# Mutating a helical minibinder against FabZ

The surface covered by this binder lay on FabZ, the 3-hydroxyacyl-[acyl-carrier-protein] dehydratase of *Nitrosomonas eutropha*. It combined a largely hydrophobic stretch of helix, a strand running into a loop with accessible backbone groups, and neighbouring loops bearing aromatic side chains. A few charged residues were set among them.

Target sequence: MDIHEILKYLPHRYPLILVDRVVSLELGKRIHAYKNVSINEPYFSGHFPHHPVMPGVLIVEALAQAAALLTIRSENMEKDAGQVYYFVGIDGVRFKKPVIAGDQLVLKVEITRQLKGIWKYSACAEVDGQLVTEAQLMCTARAI

Starting binder, 64 residues: QFLFYIIFLLKLMLEGVKRTGDKEARDSLKFELKPMLEYFKKNGKYKEAYEEIKKILEEVEKIQ

Predicted structure:
């Protein structure tokens, strides 16, 4: 999936769209995606002026967007305008290595549990084959 | 807007540490918060973000 197709499923837009491409998608199971981290990212102006580092919390958000894309595609949720998909839990967060401009942030997310409109995920991010961040995510869909 | 969404995510991470007692996740969250708090302390433009991050860090430090 290229960015044009991703934007059909994810509501996120500049400056918070953090998935550039999907490499592979196993419906109901796992997603492999990535974000290319550029020196022109808007958050580098504030984090930090003399030491630009991708905020760890935004790496978690990128993983969350990959999880959302996996779930929206697997459940055909884009057809249901009466529901909102949102995060309700983030557990087991580890920030192992910093992420900087020039890095390709590889996003790998698996659905570990699904019950009654609640999804749990095992998520990790890698740069150059090395683990930089991991987290357990939990999401739900609710009628608005 | 952007900063308040980041604070929402940090609060979800704090709640996860409280729920699980995961000390490594607590330390990861603490490591993320400290440089942010120092930056916002020097830069008075982000007073509300500073106060919210300060509150989150104070709660993190109470976790044994």
């Amino acid at each position: 999936m290229d960015i044009h197709e991703i934007l059909k499923y994810l509501p996120h837009r500049y400056p918070l769209i953090l998935v550039d491409r999907v490499v592979s998608l196993e419906l109901g199971k796992r997603i492999h995606a990535y974000k290319n981290v550029s020196i022109n990212e808007p958050y580098f102006s504030g984090h930090f002026p003399h030491h630009p580092v991708m905020p760890g919390v935004l790496i978690v958000e990128a993983l969350a967007q990959a999880a959302a894309l996996l779930t929206i595609r697997s459940e055909n949720m884009e057809k249901d305008a009466g529901q909102v998909y949102y995060f309700v839990g983030i557990d087991g967060v580890r920030f192992k290595k910093p992420v900087i401009a020039g890095d390709q942030l590889v996003l790998k997310v698996e659905i570990t549990r699904q019950l009654k409109g609640i999804w749990k995920y095992s998520a990790c991010a890698e740069v150059d084959g090395q683990l930089v961040t991991e987290a357990q995510l939990m999401c739900t869909a609710r009628a608005i | 807007q952007f900063l308040f969404y980041i604070i929402f995510l940090l609060k979800l991470m704090l709640e996860g540490v409280k729920r699980t007692g995961d000390k490594e996740a607590r330390d990861s969250l603490k490591f993320e918060l400290k440089p942010m708090l120092e930056y916002f302390k020097k830069n008075g433009k982000y007073k509300e973000a500073y106060e919210e991050i300060k509150k989150i860090l104070e709660e993190v430090e109470k976790i044994q």

The binder's first helix laid nonpolar side chains against target Leu16, Val57 and Ile90. Its second helix ran from target Arg94 and Phe95, past Gly56, to His47 and Phe48. Each round added mutations to the baseline, the best design up to that point. All structures and binding outcomes were computed predictions, not measurements.

## Round 1: Tyr5Arg + Tyr39Phe

Binder Tyr5, in the first helix, touched target Leu16 and hydrogen-bonded to Glu61, while Tyr39, in the second, lay against target Gly46, Phe48 and Pro49. The mutations left predicted binding essentially unchanged and were not kept. Arg5 formed a salt bridge with Glu61, but Phe39 retained only Gly46, so a gain may have offset a loss.

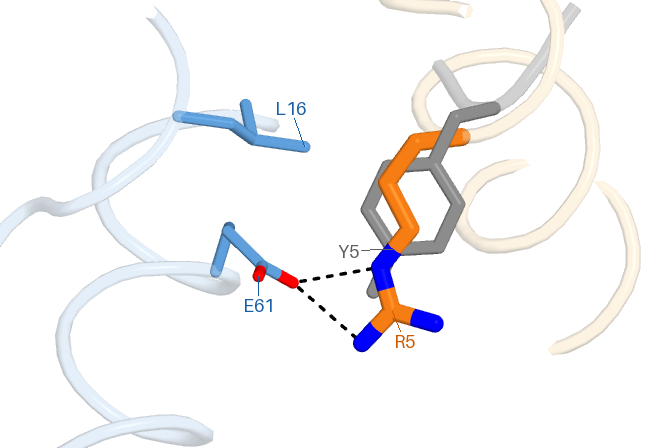
Binder Tyr5Arg beside target Leu16 and Glu61, with the old side chain gray, the new one orange and target residues blue. Throughout, dashed lines are the polar contacts of just the one model drawn; the text follows the consensus of the predictions, so the two can differ.

## Round 2: Ala25Gln + Met36Phe

In the second helix, Ala25 rested on target Gly92 and Met36 on target His47. The variant came out behind in the prediction. Gln25 found no new partner, and although Phe36 added target Pro55 and Val57, binder Ser28 lost its hydrogen bond to the target Val93 backbone. The extra bulk may have displaced the helix.

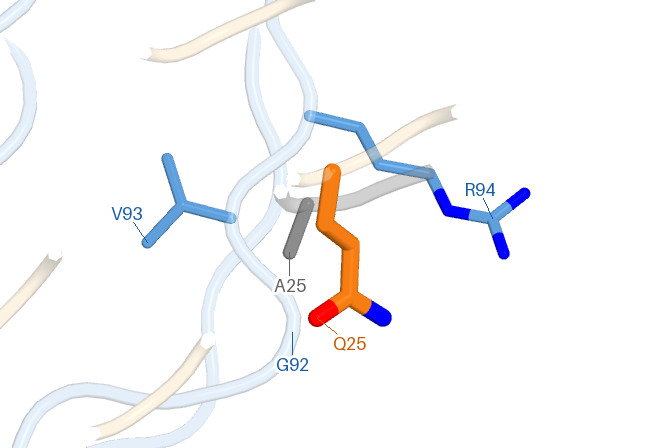
Binder Ala25Gln with target Gly92, Val93 and Arg94.

## Round 3: Leu9Trp + Gly16Gln + Ser28Leu

Binder Leu9 contacted target Val57, Gly16 grazed target Ile90 and Asp91, and Ser28 bonded to the target Val93 backbone beside Phe95. These mutations were predicted to diminish binding greatly. The binder could no longer be placed reliably, so no contacts explained the result, though enlarging three interface residues could well have caused crowding.

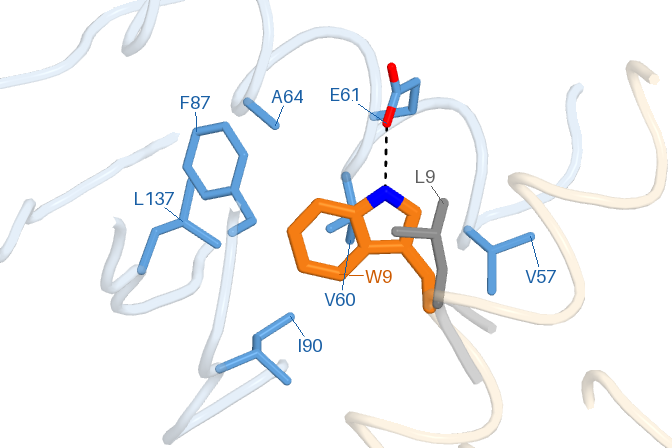
Binder Leu9Trp among target residues including Val57, Glu61, Phe87 and Ile90.

## Round 4: Phe8Leu + Glu24Asp + Ala25Pro

Binder Phe8 brushed target Phe87, Glu24 formed a salt bridge with target Arg94, and Ala25 met target Gly92. The combination fell far behind in the prediction. Asp24 kept the bridge and Pro25 touched Gly92 and Arg94, but Leu8 had no stable partner, binder Leu12 left Phe87, and the Ser28 hydrogen bond disappeared. Proline, which lacks a backbone amide hydrogen, may have distorted the second helix.

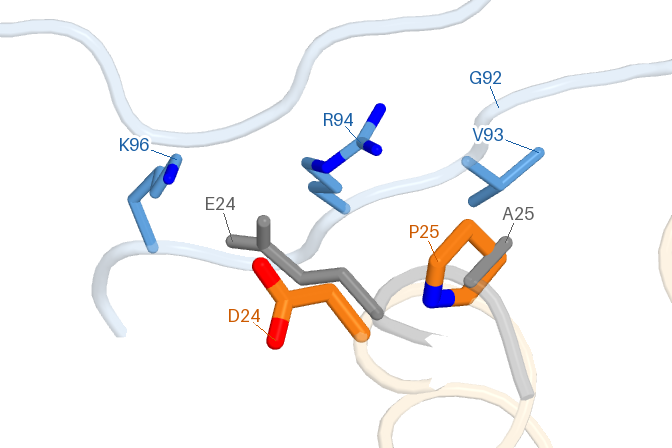
Binder Glu24Asp + Ala25Pro with target Gly92, Val93, Arg94 and Lys96.

## Round 5: Tyr5Pro + Ala25Ser + Tyr39Phe

Binder Tyr5 engaged target Leu16 and Glu61, Ala25 touched target Gly92, and Tyr39 covered the target loop around Phe48. The changes were predicted to diminish binding. Ser25 gained hydrogen bonds to target Arg94 and the Val93 backbone, but binder Ser28 lost its own, Pro5 gave up Glu61, and Phe39 held only target Gly46. The losses apparently outweighed the new bonds.

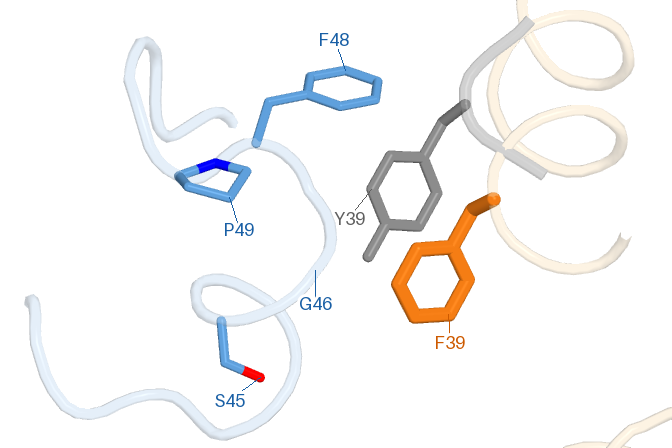
Binder Tyr39Phe with target Ser45, Gly46, Phe48 and Pro49.

## Round 6: Gly16Phe + Ala25Phe + Glu32Thr

Binder Gly16 and Ala25 faced the target stretch from Ile90 to Gly92, while Glu32 hydrogen-bonded to the target Gly56 backbone and touched Phe95. In the prediction, this variant came out far behind. The binder shifted, bringing Phe16 onto target Asp91 and Val93, Phe25 onto Val57, Val93 and Phe95, and Thr32 onto Pro55, Val57 and Leu58. The hydrogen bonds to target Gly56 and Glu61 were lost, probably because the rings did not fit the original arrangement.

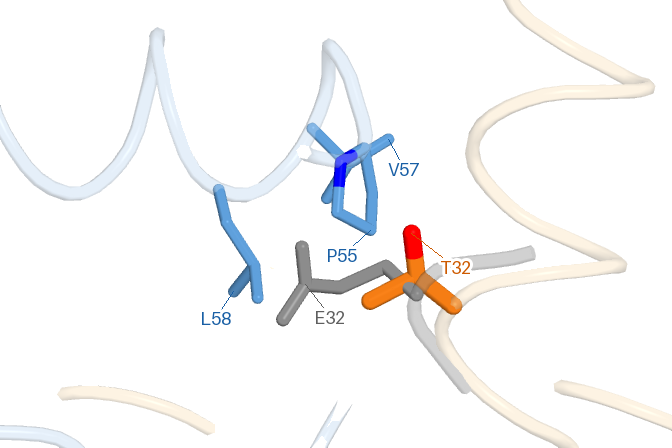
Binder Glu32Thr with target Pro55, Val57 and Leu58, the old binder superimposed on the new pose.

## Round 7: Gly16Ser + Arg26Ile

Binder Gly16 only skimmed target Ile90 and Asp91, and Arg26 had no lasting target contact. The pair was predicted to diminish binding. Ser16 hydrogen-bonded to Asp91 and the Ile90 backbone, and Ile26 stayed off the interface. However, binder Thr20 and Ala25 lost target Asp91 and Gly92, respectively, suggesting that even serine might push its neighbours away.

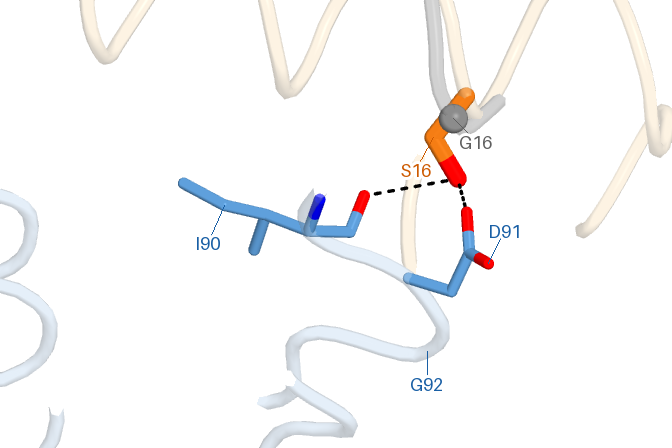
Binder Gly16Ser with target Ile90, Asp91 and Gly92.

## Round 8: Tyr5His + Ala25Leu

Binder Tyr5 spanned target Leu16 and Glu61, and Ala25 sat against target Gly92. The prediction put this variant behind the baseline. His5 preserved the tyrosine's contacts, but Leu25 moved to target Val93, the Ser28 hydrogen bond broke, and binder Glu32 no longer nestled against target Gly56. A branched hydrocarbon may have suited this polar backbone poorly.

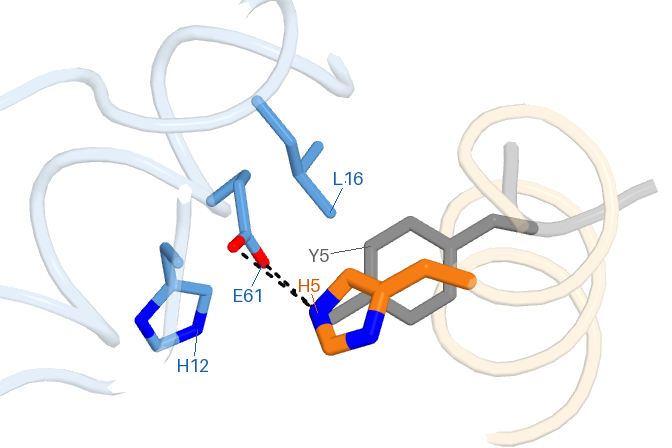
Binder Tyr5His with target His12, Leu16 and Glu61.

## Round 9: Asp22Glu + Glu24Asp

Asp22, in the loop joining the binder's first two helices, and nearby Glu24 both formed salt bridges with target Arg94. Swapping the acids was predicted to diminish binding. Both bridges survived, yet Ser28 lost its hydrogen bond and binder Tyr39 left target Phe48 and Pro49. Reaching Arg94 with different side-chain lengths may have tilted the second helix.

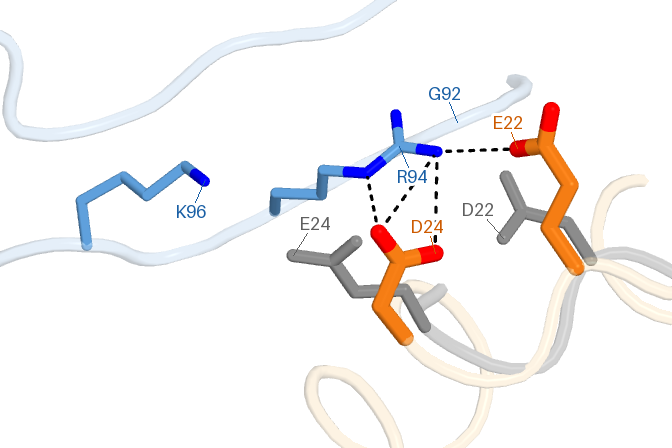
Binder Asp22Glu + Glu24Asp with target Gly92, Arg94 and Lys96.

## Round 10: Tyr5Arg + Ala25Gln + Glu32Asp

Binder Tyr5 hydrogen-bonded to target Glu61, Ala25 touched target Gly92, and Glu32 bonded to the target Gly56 backbone. Together the mutations were predicted to boost binding, and the variant became the baseline.

Arg5 formed a salt bridge with Glu61, Gln25 hydrogen-bonded to the target backbone at Ile90, Gly92 and Val93, and Asp32 bonded to it at Gly56 and Val57. Glutamine can both donate and accept hydrogen bonds, and a carboxylate suits the free amide groups at the start of a helix. Gln25 had made no such bonds in round 2, so the shorter Asp32 may have seated the helix more favorably, although no single mutation could be credited.

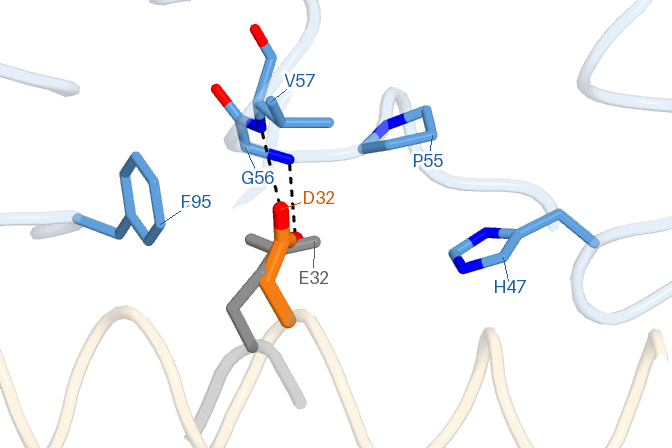
Binder Glu32Asp with target His47, Pro55, Gly56, Val57 and Phe95.

## Round 11: Ile6Val + Ile7Val + Pro35Gln

In the new baseline, binder Ile6 lay against target Val57 and Leu58, Ile7 had no consistent partner, and Pro35 met target Phe48. This set came out behind in the prediction. Val7 remained uninvolved, while Val6 and Gln35 made only glancing contact, which probably left less nonpolar surface buried.

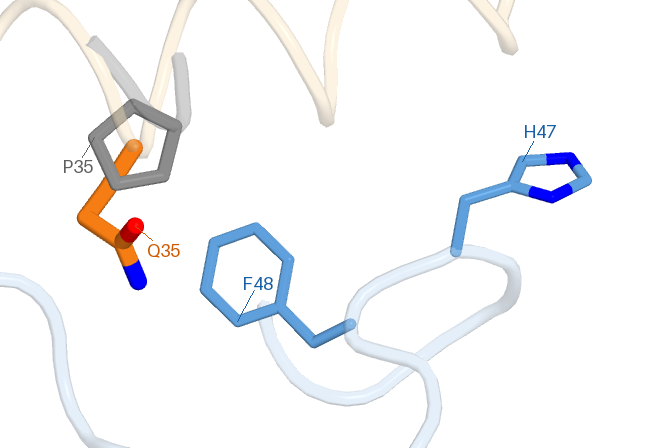
Binder Pro35Gln with target His47 and Phe48.

## Round 12: Gly16Ala + Glu24Gln + Ser28Thr

Binder Gly16 lay near target Ile90 and Asp91, Glu24 paired with target Arg94, and Ser28 bonded to the target Val93 backbone. The changes were predicted to diminish binding sharply. No dependable model of the complex emerged to show why. Added bulk in tight spaces and the loss of a negative charge were both plausible causes.

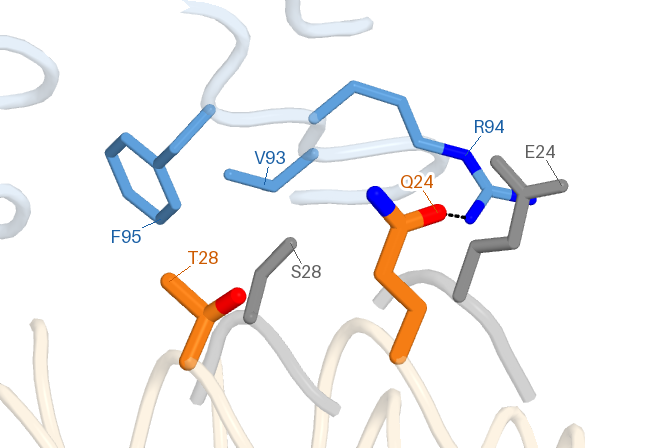
Binder Glu24Gln + Ser28Thr with target Val93, Arg94 and Phe95.

## Round 13: Leu10Tyr + Tyr39Phe

Binder Leu10 contacted target Val57, and Tyr39 by now rested only on target Gly46. The pair came out ahead in the prediction and was carried into the baseline. Both new residues kept the same partners. Elsewhere, binder Met13 traded target Phe95 for Val57, Met36 traded Val57 for Pro55, and Ser28 settled against Val93. A subtle repacking may have helped, but the contacts did not show which mutation was responsible.

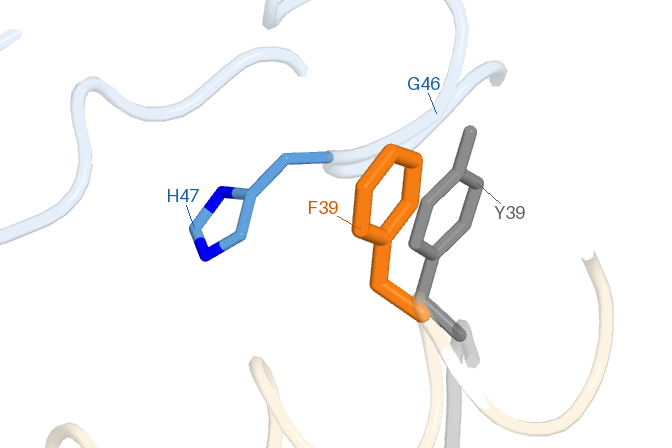
Binder Tyr39Phe with target Gly46 and His47.

## Round 14: Ser28Gln + Glu38Ala + Glu52Lys

Binder Ser28 fitted against target Val93 and Phe95, bonding to the Val93 backbone, whereas Glu38 and the third helix's Glu52 had no regular target contact. The mutations were predicted to diminish binding. Gln28 touched target Arg94 and bonded to the Phe95 backbone instead, and binder Met13 lost target Val57. Ala38 and Lys52 stayed off the interface, making the longer residue 28 a likely but unproven cause.

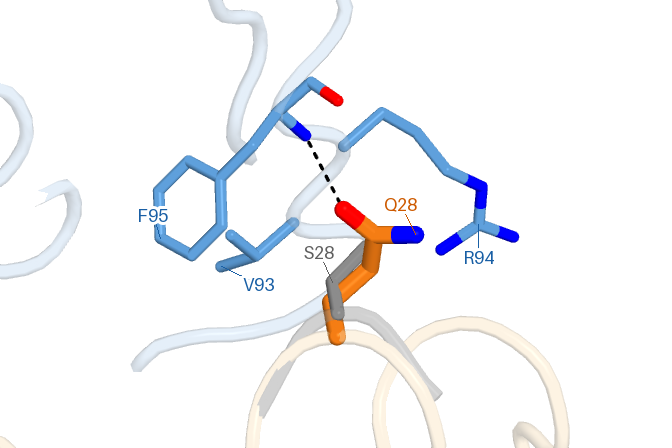
Binder Ser28Gln with target Val93, Arg94 and Phe95.

## Round 15: Phe8Ile + Met13Phe + Ser28Leu

Binder Phe8 grazed target Phe87, Met13 lay among target Val57, Val60, Ile90 and Val93, and Ser28 held its backbone bond. This variant finished far behind in the prediction, and its placement on the target was too uncertain to interpret. A rigid ring may not have fitted where flexible methionine did, and leucine's side chain could not replace serine's hydrogen bond.

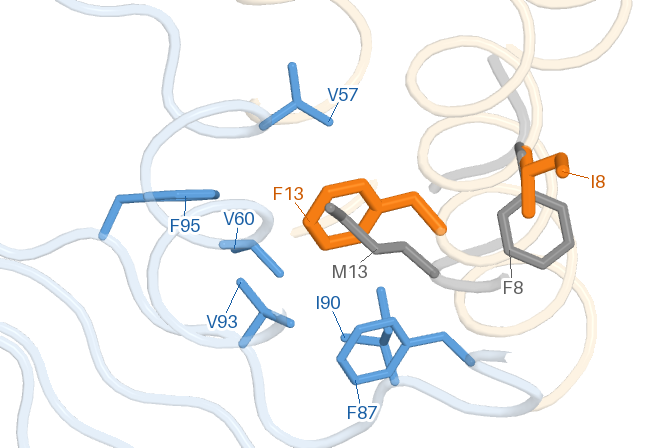
Binder Phe8Ile + Met13Phe with target Val57, Val60, Phe87, Ile90, Val93 and Phe95.

## Round 16: Ser28Gln + Pro35Gln + Glu38Ala

Binder Ser28 bonded to target Val93, Pro35 leaned on target Phe48, and Glu38 lacked a steady partner. The combination was predicted to diminish binding greatly. Gln28 again bonded to the target Phe95 backbone, while Gln35 merely brushed target Phe48 and Val53, as Ala38 did His47. Binder Gln25 also lost its bond to target Ile90. The larger setback than in round 14 pointed toward Pro35Gln, although the variants also differed at binder position 52.

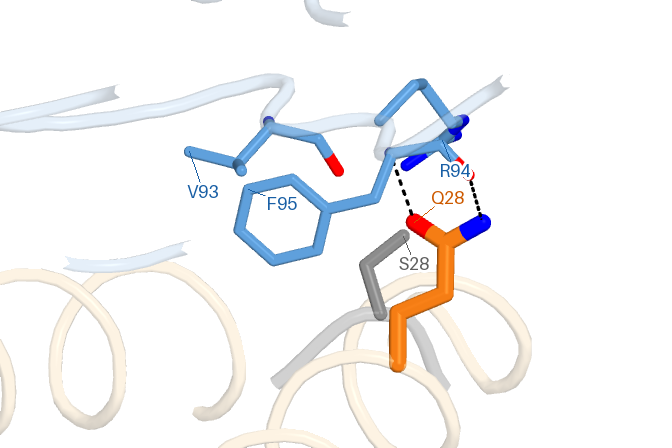
Binder Ser28Gln beside target Val93, Arg94 and Phe95.

## The final design and what the target favored

The best design was that of round 13, carrying Tyr5Arg + Leu10Tyr + Ala25Gln + Glu32Asp + Tyr39Phe. It came out ahead of the starting binder in the prediction, with a confidently modelled interface.

Final sequence: QFLFRIIFLYKLMLEGVKRTGDKEQRDSLKFDLKPMLEFFKKNGKYKEAYEEIKKILEEVEKIQ

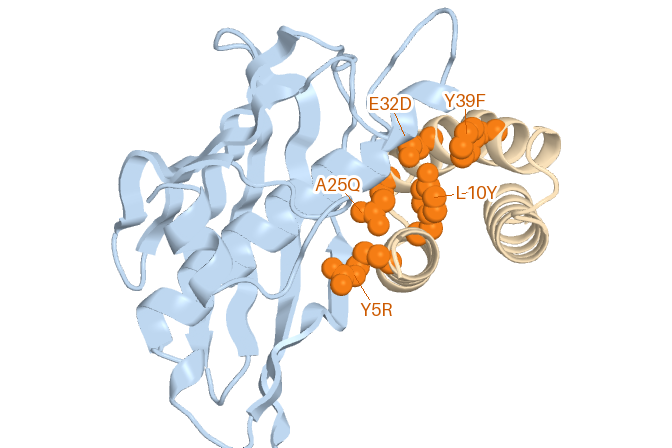
The final complex, with the target pale blue, the binder pale orange and side chains that differ from the start as orange spheres.

The predictions favored a hydrophobic face on the binder's first helix, with Phe2, Ile6, Leu9, Tyr10, Leu12 and Met13 covering the target from Leu16 across Val57 to Ile90. Complementary charges bordered it: binder Arg5 met target Glu61, Arg19 met target Asp91, and Asp22 and Glu24 met target Arg94.

On the second helix, they favored polar side chains sized to reach the target backbone, namely glutamine at 25, serine at 28 and aspartate at 32. Beyond these, nonpolar Pro35, Met36 and Phe39 covered the target loop from Gly46 to Phe48.

Every variant that replaced binder Gly16, Ser28, Glu24 or Pro35, or put proline, leucine or phenylalanine at 25, came out behind in the prediction, though always alongside other mutations. The predictions therefore argued against crowding the small residues, altering the acids beside target Arg94, or gaining a new contact at the cost of an existing backbone hydrogen bond.